Researcher: The target is a bacterial N-acetyltransferase domain-containing protein: MLKIRPEALTDIPAIHHVHSLAFGRVNEADLVDALRRVGTLTISLVAVQAQRVVGHIAFSPVTIVSDTAAVEAIGLASMAVLPDYQRQGIGSQLVQAGLATCGKTR

The starting nanobody, numbered sequentially like the target, is: QVQLVESGGGLVQAGGSLRLSCAASGYTSSINAMGWYRQAPGKERELVAGIEFDDGDIYYADSVKGRFTISRDNAKNTVYLQMNSLKPEDTAVYYCAAKVVNLYTRYYWGQGTQVTVSS

Structure prediction before any mutation:
Amino acid sequence: MLKIRPEALTDIPAIHHVHSLAFGRVNEADLVDALRRVGTLTISLVAVQAQRVVGHIAFSPVTIVSDTAAVEAIGLASMAVLPDYQRQGIGSQLVQAGLATCGKTR
Amino acid sequence: QVQLVESGGGLVQAGGSLRLSCAASGYTSSINAMGWYRQAPGKERELVAGIEFDDGDIYYADSVKGRFTISRDNAKNTVYLQMNSLKPEDTAVYYCAAKVVNLYTRYYWGQGTQVTVSS
């Protein structure tokens, strides 16, 4: 059964692995690590199946600048699902959980 | 609300040791993890060590493994960072952090304590 939960400190290597495999490069995995390192990984959810991290989604603060104002918001930083687990609705569930979290913040 | 108070920083020669402590107060039952971040001059703040409260799992940054030890006083909401074999590169303001996770990951920060390692 799929479980979506906040990351634990011990998930860090598995999260890096998921992004690296899904993108075929380390850039997105390294971004997530960098955001965690500076303390701006505001929303970080893992998808777990059979006690394995198979997916991850990350949100971080962004500043939206217009001609008259700067607005603080939360933006999607990266999302990934292990290749063997793709096209099973896991990515959609991660996005829905992440957006639901964003919609509840005031 | 969670309040964090650090202590134990100071000036020490390379090869020396310091022990930092952080006491948490307020709504401490909501804390999922506590740990230490540091910020050196001209650098971004980085996670140094952390401990998960539910299972006791511990994280260390590669740069401090084998030299630093994080521990928790089970009778108090206090965490410690024992810093051994200190190097000039460890010079930074050290911040205690508490991580609260419900819908959002939320960090609470102490005011920071200066650690200066002279060569």

Every structure and outcome here is computed, and none is confirmed by experiment.

What does V101I/L103I do in the nanobody's CDR3?

Modeller: The start has no reliable pose, so Val101 and Leu103 have no known partners. The candidate is predicted to bind more tightly and becomes the parent. Ile101 grazes the target's Pro6 and Glu7, and Ile103 its Thr101 and Thr105. Such light contacts explain little, and neither change can take the credit alone.

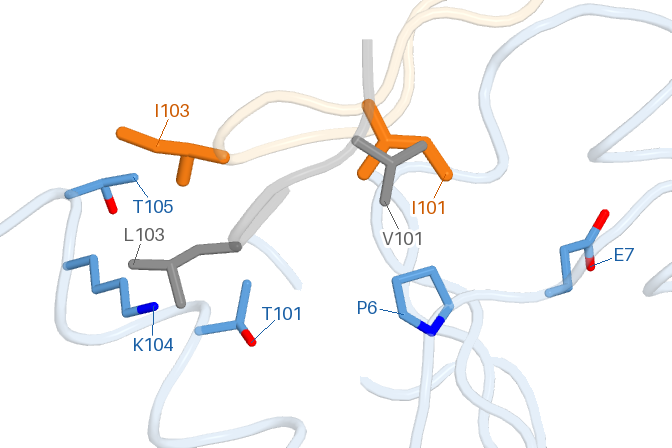
V101I/L103I, with old side chains gray, new ones orange, and target Pro6, Glu7, Thr101, Lys104 and Thr105 blue. Throughout, dashed lines are the polar contacts of just the one model drawn; the text follows the consensus of the predictions, so the two can differ.

Researcher: What about K99L, also in CDR3?

Modeller: Lys99 hydrogen-bonds to the backbone of the target's Glu7. With leucine, predicted affinity increases, and this becomes the parent. Leu99 rests against target Ala8 and Leu9. The binder's Leu47 also gains contact with Leu9 and Pro13, and its Glu52 bonds to the Thr10 backbone. A nonpolar side chain probably suits this patch and helps its neighbours settle.

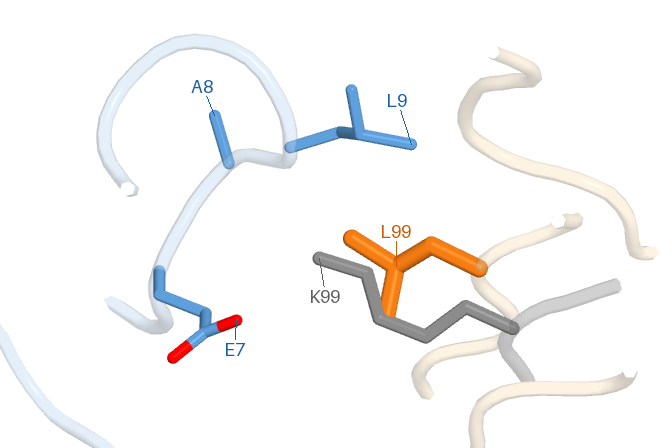
K99L beside target Glu7, Ala8 and Leu9.

Researcher: And G35L/L99K?

Modeller: Gly35 in CDR1 just brushes the target's Leu9, while Leu99 covers Ala8 and Leu9. The modelled interaction gets weaker. Leu35 meets Leu9, and Lys99 forms a backbone hydrogen bond and a salt bridge with Glu7. Despite other new contacts, the binder's framework loses its hold, Arg45 on Arg37 and Leu47 on Leu9 and Pro13. Restoring lysine plausibly contributes, though Leu35 may too.

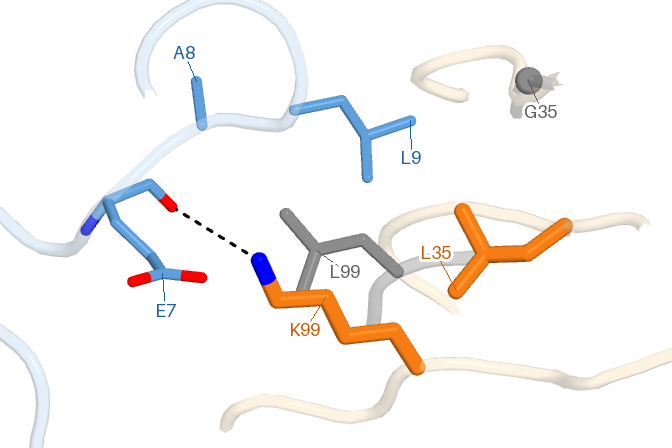
G35L/L99K near target Glu7, Ala8 and Leu9.

Researcher: How does G50A/I58V fare in CDR2?

Modeller: Gly50 lightly touches the target's Leu9 and Thr10, and Ile58 only Thr10. This is expected to be a much weaker binder, with no dependable pose. There may be no room for a methyl group at 50, or the shorter valine may support CDR2 less well.

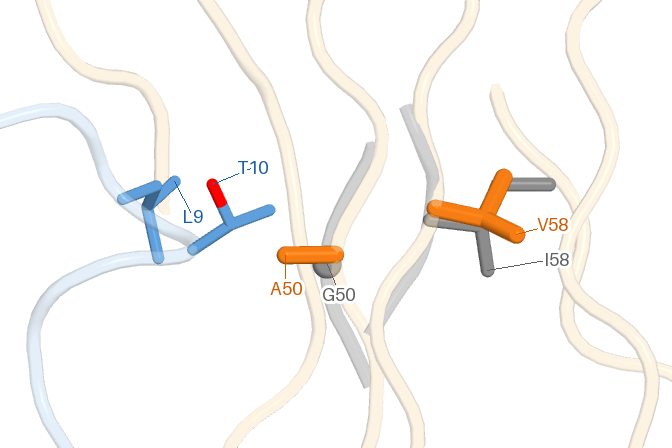
G50A/I58V with target Leu9 and Thr10.

Researcher: What happens with T105D in CDR3?

Modeller: The binder's Thr105 shares a backbone-to-backbone hydrogen bond with the target's Thr42. Predicted affinity decreases sharply, and no clear pose remains. Aspartate has the same backbone atoms, but threonine's branched side chain favors an extended shape that may position them. Burying a charge could also be costly.

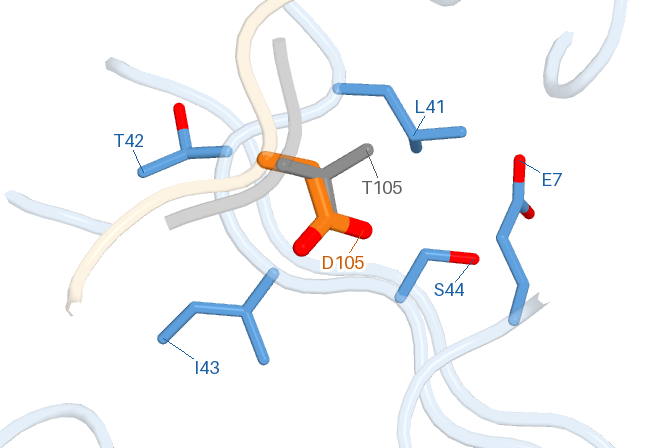
T105D among target Glu7, Leu41, Thr42, Ile43 and Ser44.

Researcher: And Y107S, further along that loop?

Modeller: Tyr107 hydrogen-bonds to the target's Glu7 and lies against Glu7, Ile12 and Arg36. Serine is expected to reduce affinity greatly, and the candidate cannot be placed reliably. It keeps a hydroxyl but presumably lacks both the ring's packing surface and the reach to Glu7.

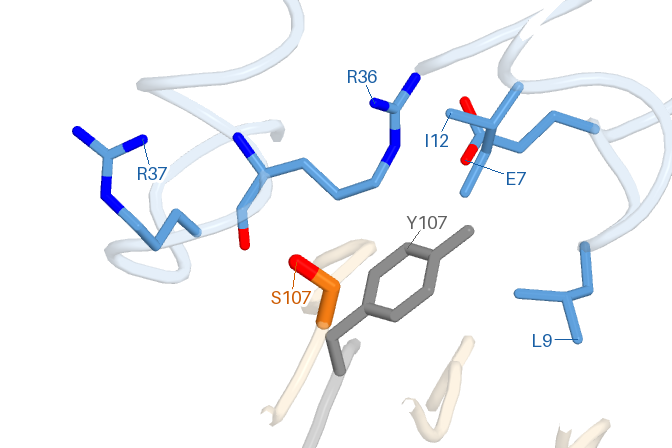
Y107S with target Glu7, Leu9, Ile12, Arg36 and Arg37.

Researcher: What does L99R do?

Modeller: It replaces the leucine lying on the target's Ala8 and Leu9. The candidate is predicted to bind more weakly. Arg99 only skims Glu7, Ala8 and Leu9, while the binder's Leu47 leaves Pro13 and its Glu52 loses hydrogen bonds to Thr10. As with lysine, nonpolar packing seems worth more than a positive charge near Glu7.

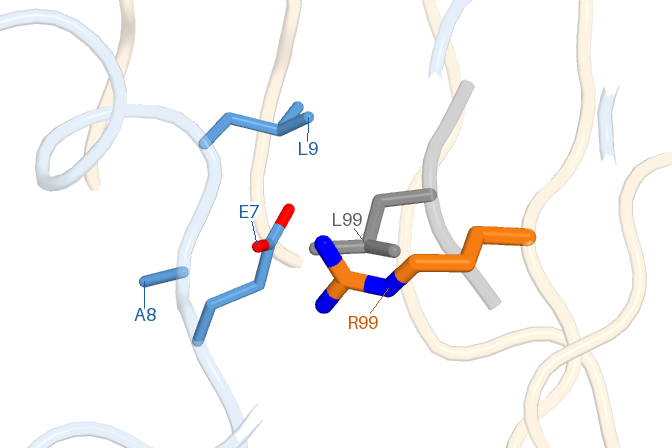
L99R next to target Glu7, Ala8 and Leu9.

Researcher: How about E52L/I101D?

Modeller: Glu52 in CDR2 contacts the target's Ala8 and Thr10, hydrogen-bonding to Thr10 and to the backbone of Leu9 and Thr10. Ile101 sits on Pro6. The modelled interaction gets far weaker, with no settled pose. Leucine's side chain cannot make those bonds, and aspartate brings charge to a nonpolar contact near acidic Glu7. Either could be responsible.

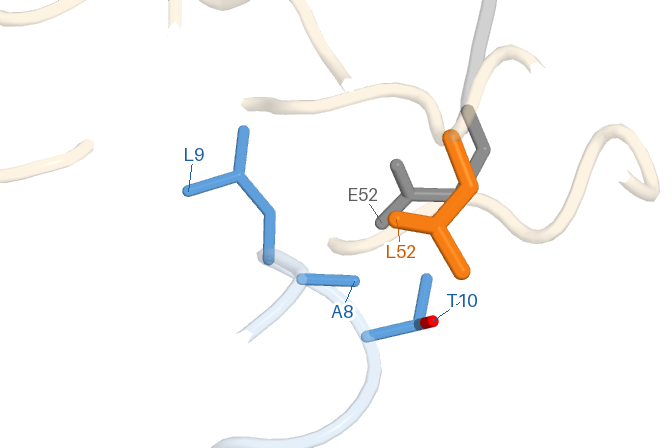
The E52L change with target Ala8, Leu9 and Thr10.

Researcher: And L99R/I101S?

Modeller: Leu99 and Ile101 together cover the target's Pro6, Ala8 and Leu9. This is expected to be a far weaker binder, and its pose is uncertain. Arg99 alone costs less, so serine appears to add to the damage, probably by giving up the nonpolar contact with Pro6.

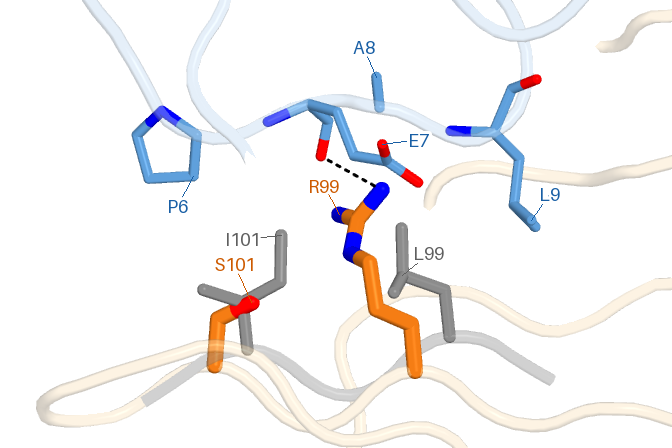
L99R/I101S alongside target Pro6, Glu7, Ala8 and Leu9.

Researcher: What comes of E52S/D57H in CDR2?

Modeller: Glu52 makes its hydrogen bonds to the target's Leu9 and Thr10, whereas Asp57 hardly reaches Thr10. Predicted affinity decreases steeply, leaving no trustworthy pose. Serine is probably too short to stand in for glutamate, although an effect of histidine cannot be excluded.

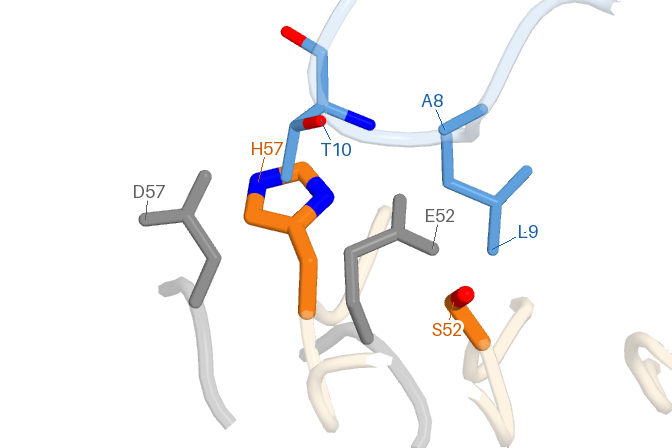
E52S/D57H near target Ala8, Leu9 and Thr10.

Researcher: What about G35S/I103Y?

Modeller: Gly35 grazes the target's Leu9, and in this parent Ile103 leans on the target's Thr105. The pair is expected to reduce affinity severely, and no firm pose emerges. Serine may crowd the space beside Leu9, or tyrosine may be too bulky for isoleucine's place.

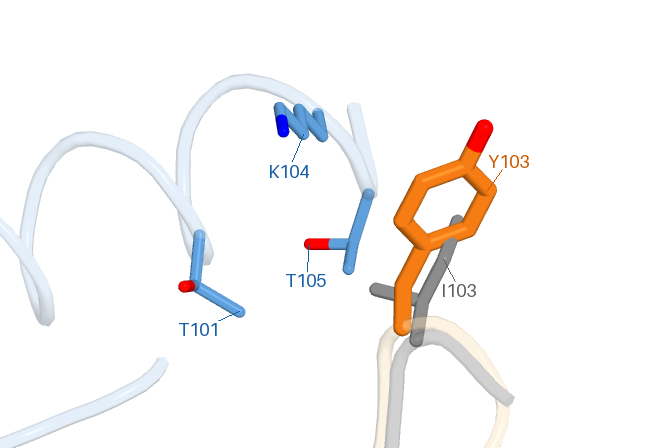
The I103Y change with target Thr101, Lys104 and Thr105.

Researcher: And G50R/E52R?

Modeller: Gly50 lies close to the target's Leu9 and Thr10, the residues Glu52 hydrogen-bonds to. The candidate is predicted to bind much more weakly and has no convincing pose. Arg50 may not fit, and Arg52 puts hydrogen-bond donors where the target's backbone probably needs an acceptor.

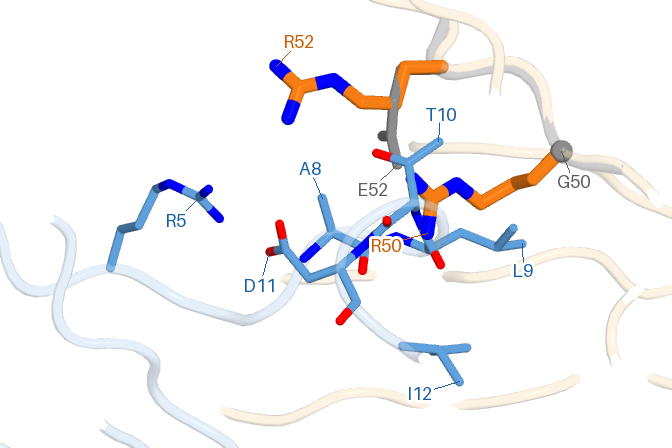
G50R/E52R overlaid on the parent's pose, with target Arg5 and Ala8 through Ile12.

Researcher: What does I58P do?

Modeller: Ile58 has only a glancing contact with the target's Thr10. With proline, the modelled interaction gets much weaker. Pro58 makes no consistent target contact, and the binder's Glu52 loses its packing on Thr10 and its bond to that backbone. Proline probably distorts CDR2, passing the disturbance on to Glu52.

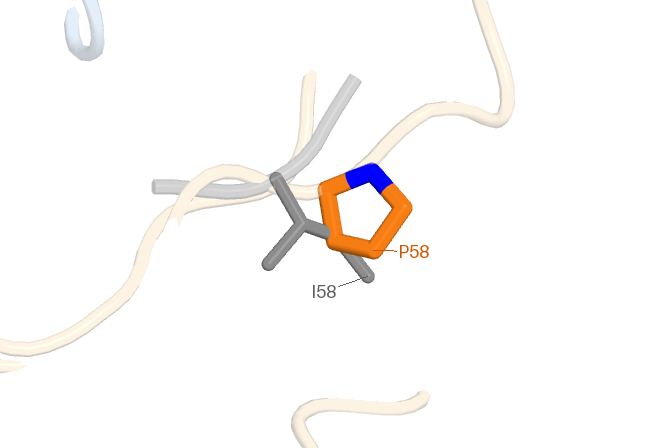
I58P in close-up, with no target residue near enough to draw.

Researcher: How does A33L fare in CDR1?

Modeller: Ala33 sits against the target's Leu9. The leucine version is expected to be a much weaker binder and lacks a reliable pose. The site is probably already snug, so a larger nonpolar group would push Leu9 away.

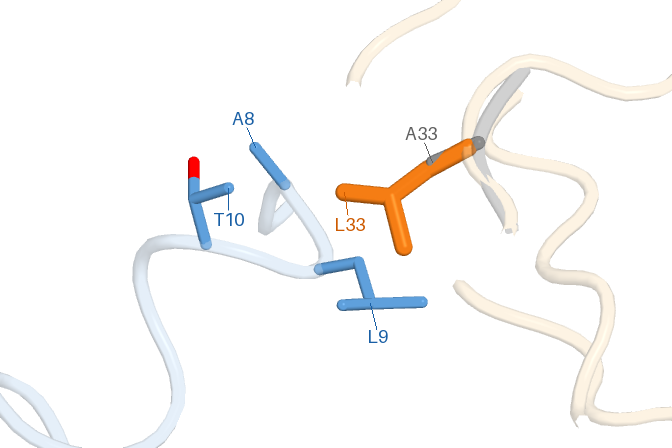
A33L overlaid on the parent's pose, with target Ala8, Leu9 and Thr10.

Researcher: And I101V/Y104F in CDR3?

Modeller: Ile101 rests on the target's Pro6, and Tyr104 on its Thr42, Ile74 and Thr105. Predicted affinity increases, making this the parent. Val101 keeps Pro6, while Phe104 contacts the target's Thr42, Ile43 and Thr105. The binder's Tyr107 gains Leu9, and its Ile103 no longer packs against target Thr105. Slightly smaller side chains may seat the loop better, but their shares cannot be separated.

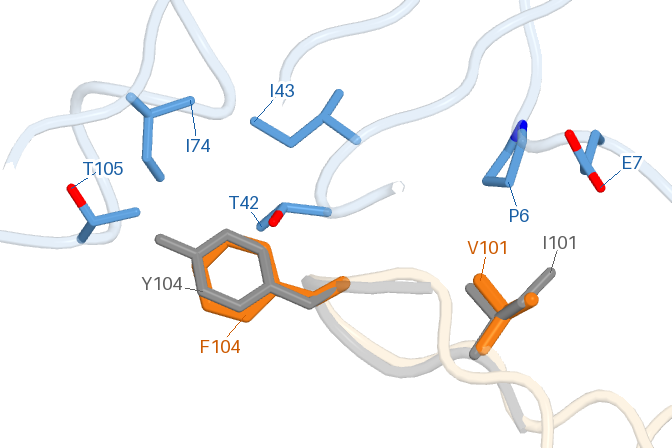
I101V/Y104F with target Pro6, Glu7, Thr42, Ile43, Ile74 and Thr105.

Researcher: What about A33G/F104Y?

Modeller: Ala33 contacts the target's Leu9, and Phe104 its Thr42, Ile43 and Thr105. Predicted affinity is essentially unchanged, and the parent stays. Gly33 only brushes Leu9, while Tyr104 keeps the ring's contacts, adds Ile74 and hydrogen-bonds to the target's Thr105. Both changes may be neutral, or a gain at one may offset a loss at the other.

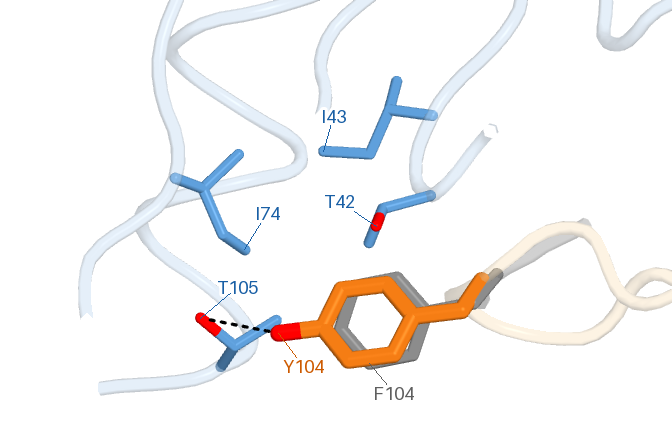
The F104Y change among target Thr42, Ile43, Ile74 and Thr105.

Researcher: And V101L?

Modeller: Val101 lies on the target's Pro6. The candidate is predicted to bind far more weakly. Leu101 still packs against Pro6, so the contacts do not explain it. Valine and isoleucine both branch next to the backbone, which may hold CDR3 in a shape that leucine does not.

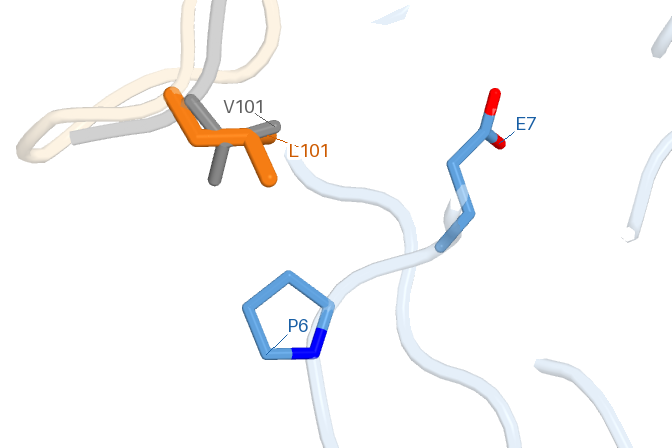
V101L beside target Pro6 and Glu7.

Researcher: Which design comes out best overall?

Modeller: The parent from I101V/Y104F, which differs from the start by K99L/L103I/Y104F. It is expected to be a far stronger binder than the start, though its modelled interface is only moderately certain.

Its sequence is: QVQLVESGGGLVQAGGSLRLSCAASGYTSSINAMGWYRQAPGKERELVAGIEFDDGDIYYADSVKGRFTISRDNAKNTVYLQMNSLKPEDTAVYYCAALVVNIFTRYYWGQGTQVTVSS

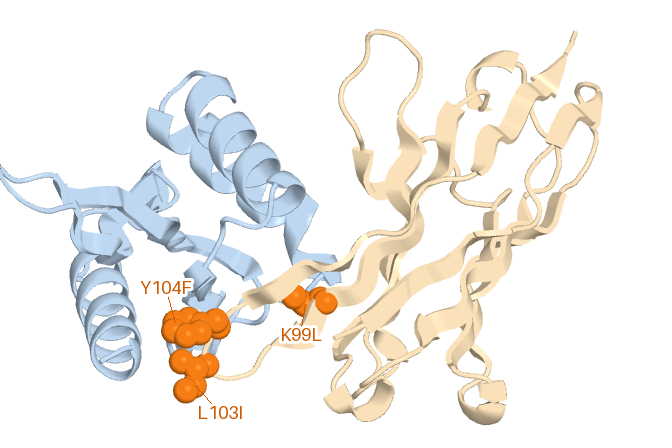
The whole final complex, with the target pale blue, the binder pale orange and side chains that differ from the start as orange spheres.

Researcher: So what does this target want from a binder?

Modeller: The predictions favor a close fit around the target's stretch from Pro6 to Pro13, especially Leu9. On the binder, that means leucine at 99, a small residue at 33, and valine or isoleucine at 101. Glu52 supplies hydrogen bonds to Leu9 and Thr10, though it is only ever changed alongside another residue. Leu47 and Tyr59 add packing around Pro13, and Arg45 and Trp109 against Arg37, but none of these four is varied.

They also favor an aromatic ring at binder position 104, threonine at 105 for the backbone bond to the target's Thr42, and tyrosine at 107 to reach Glu7, Leu9, Ile12 and Arg36.

In the binder, they argue against positive charge at 99, leucine at 33 or 101, proline at 58, aspartate at 105 and serine at 107. On the less certain evidence of paired changes, they also discourage polar residues at 101, tyrosine at 103, and replacing Glu52, Gly35 or Gly50.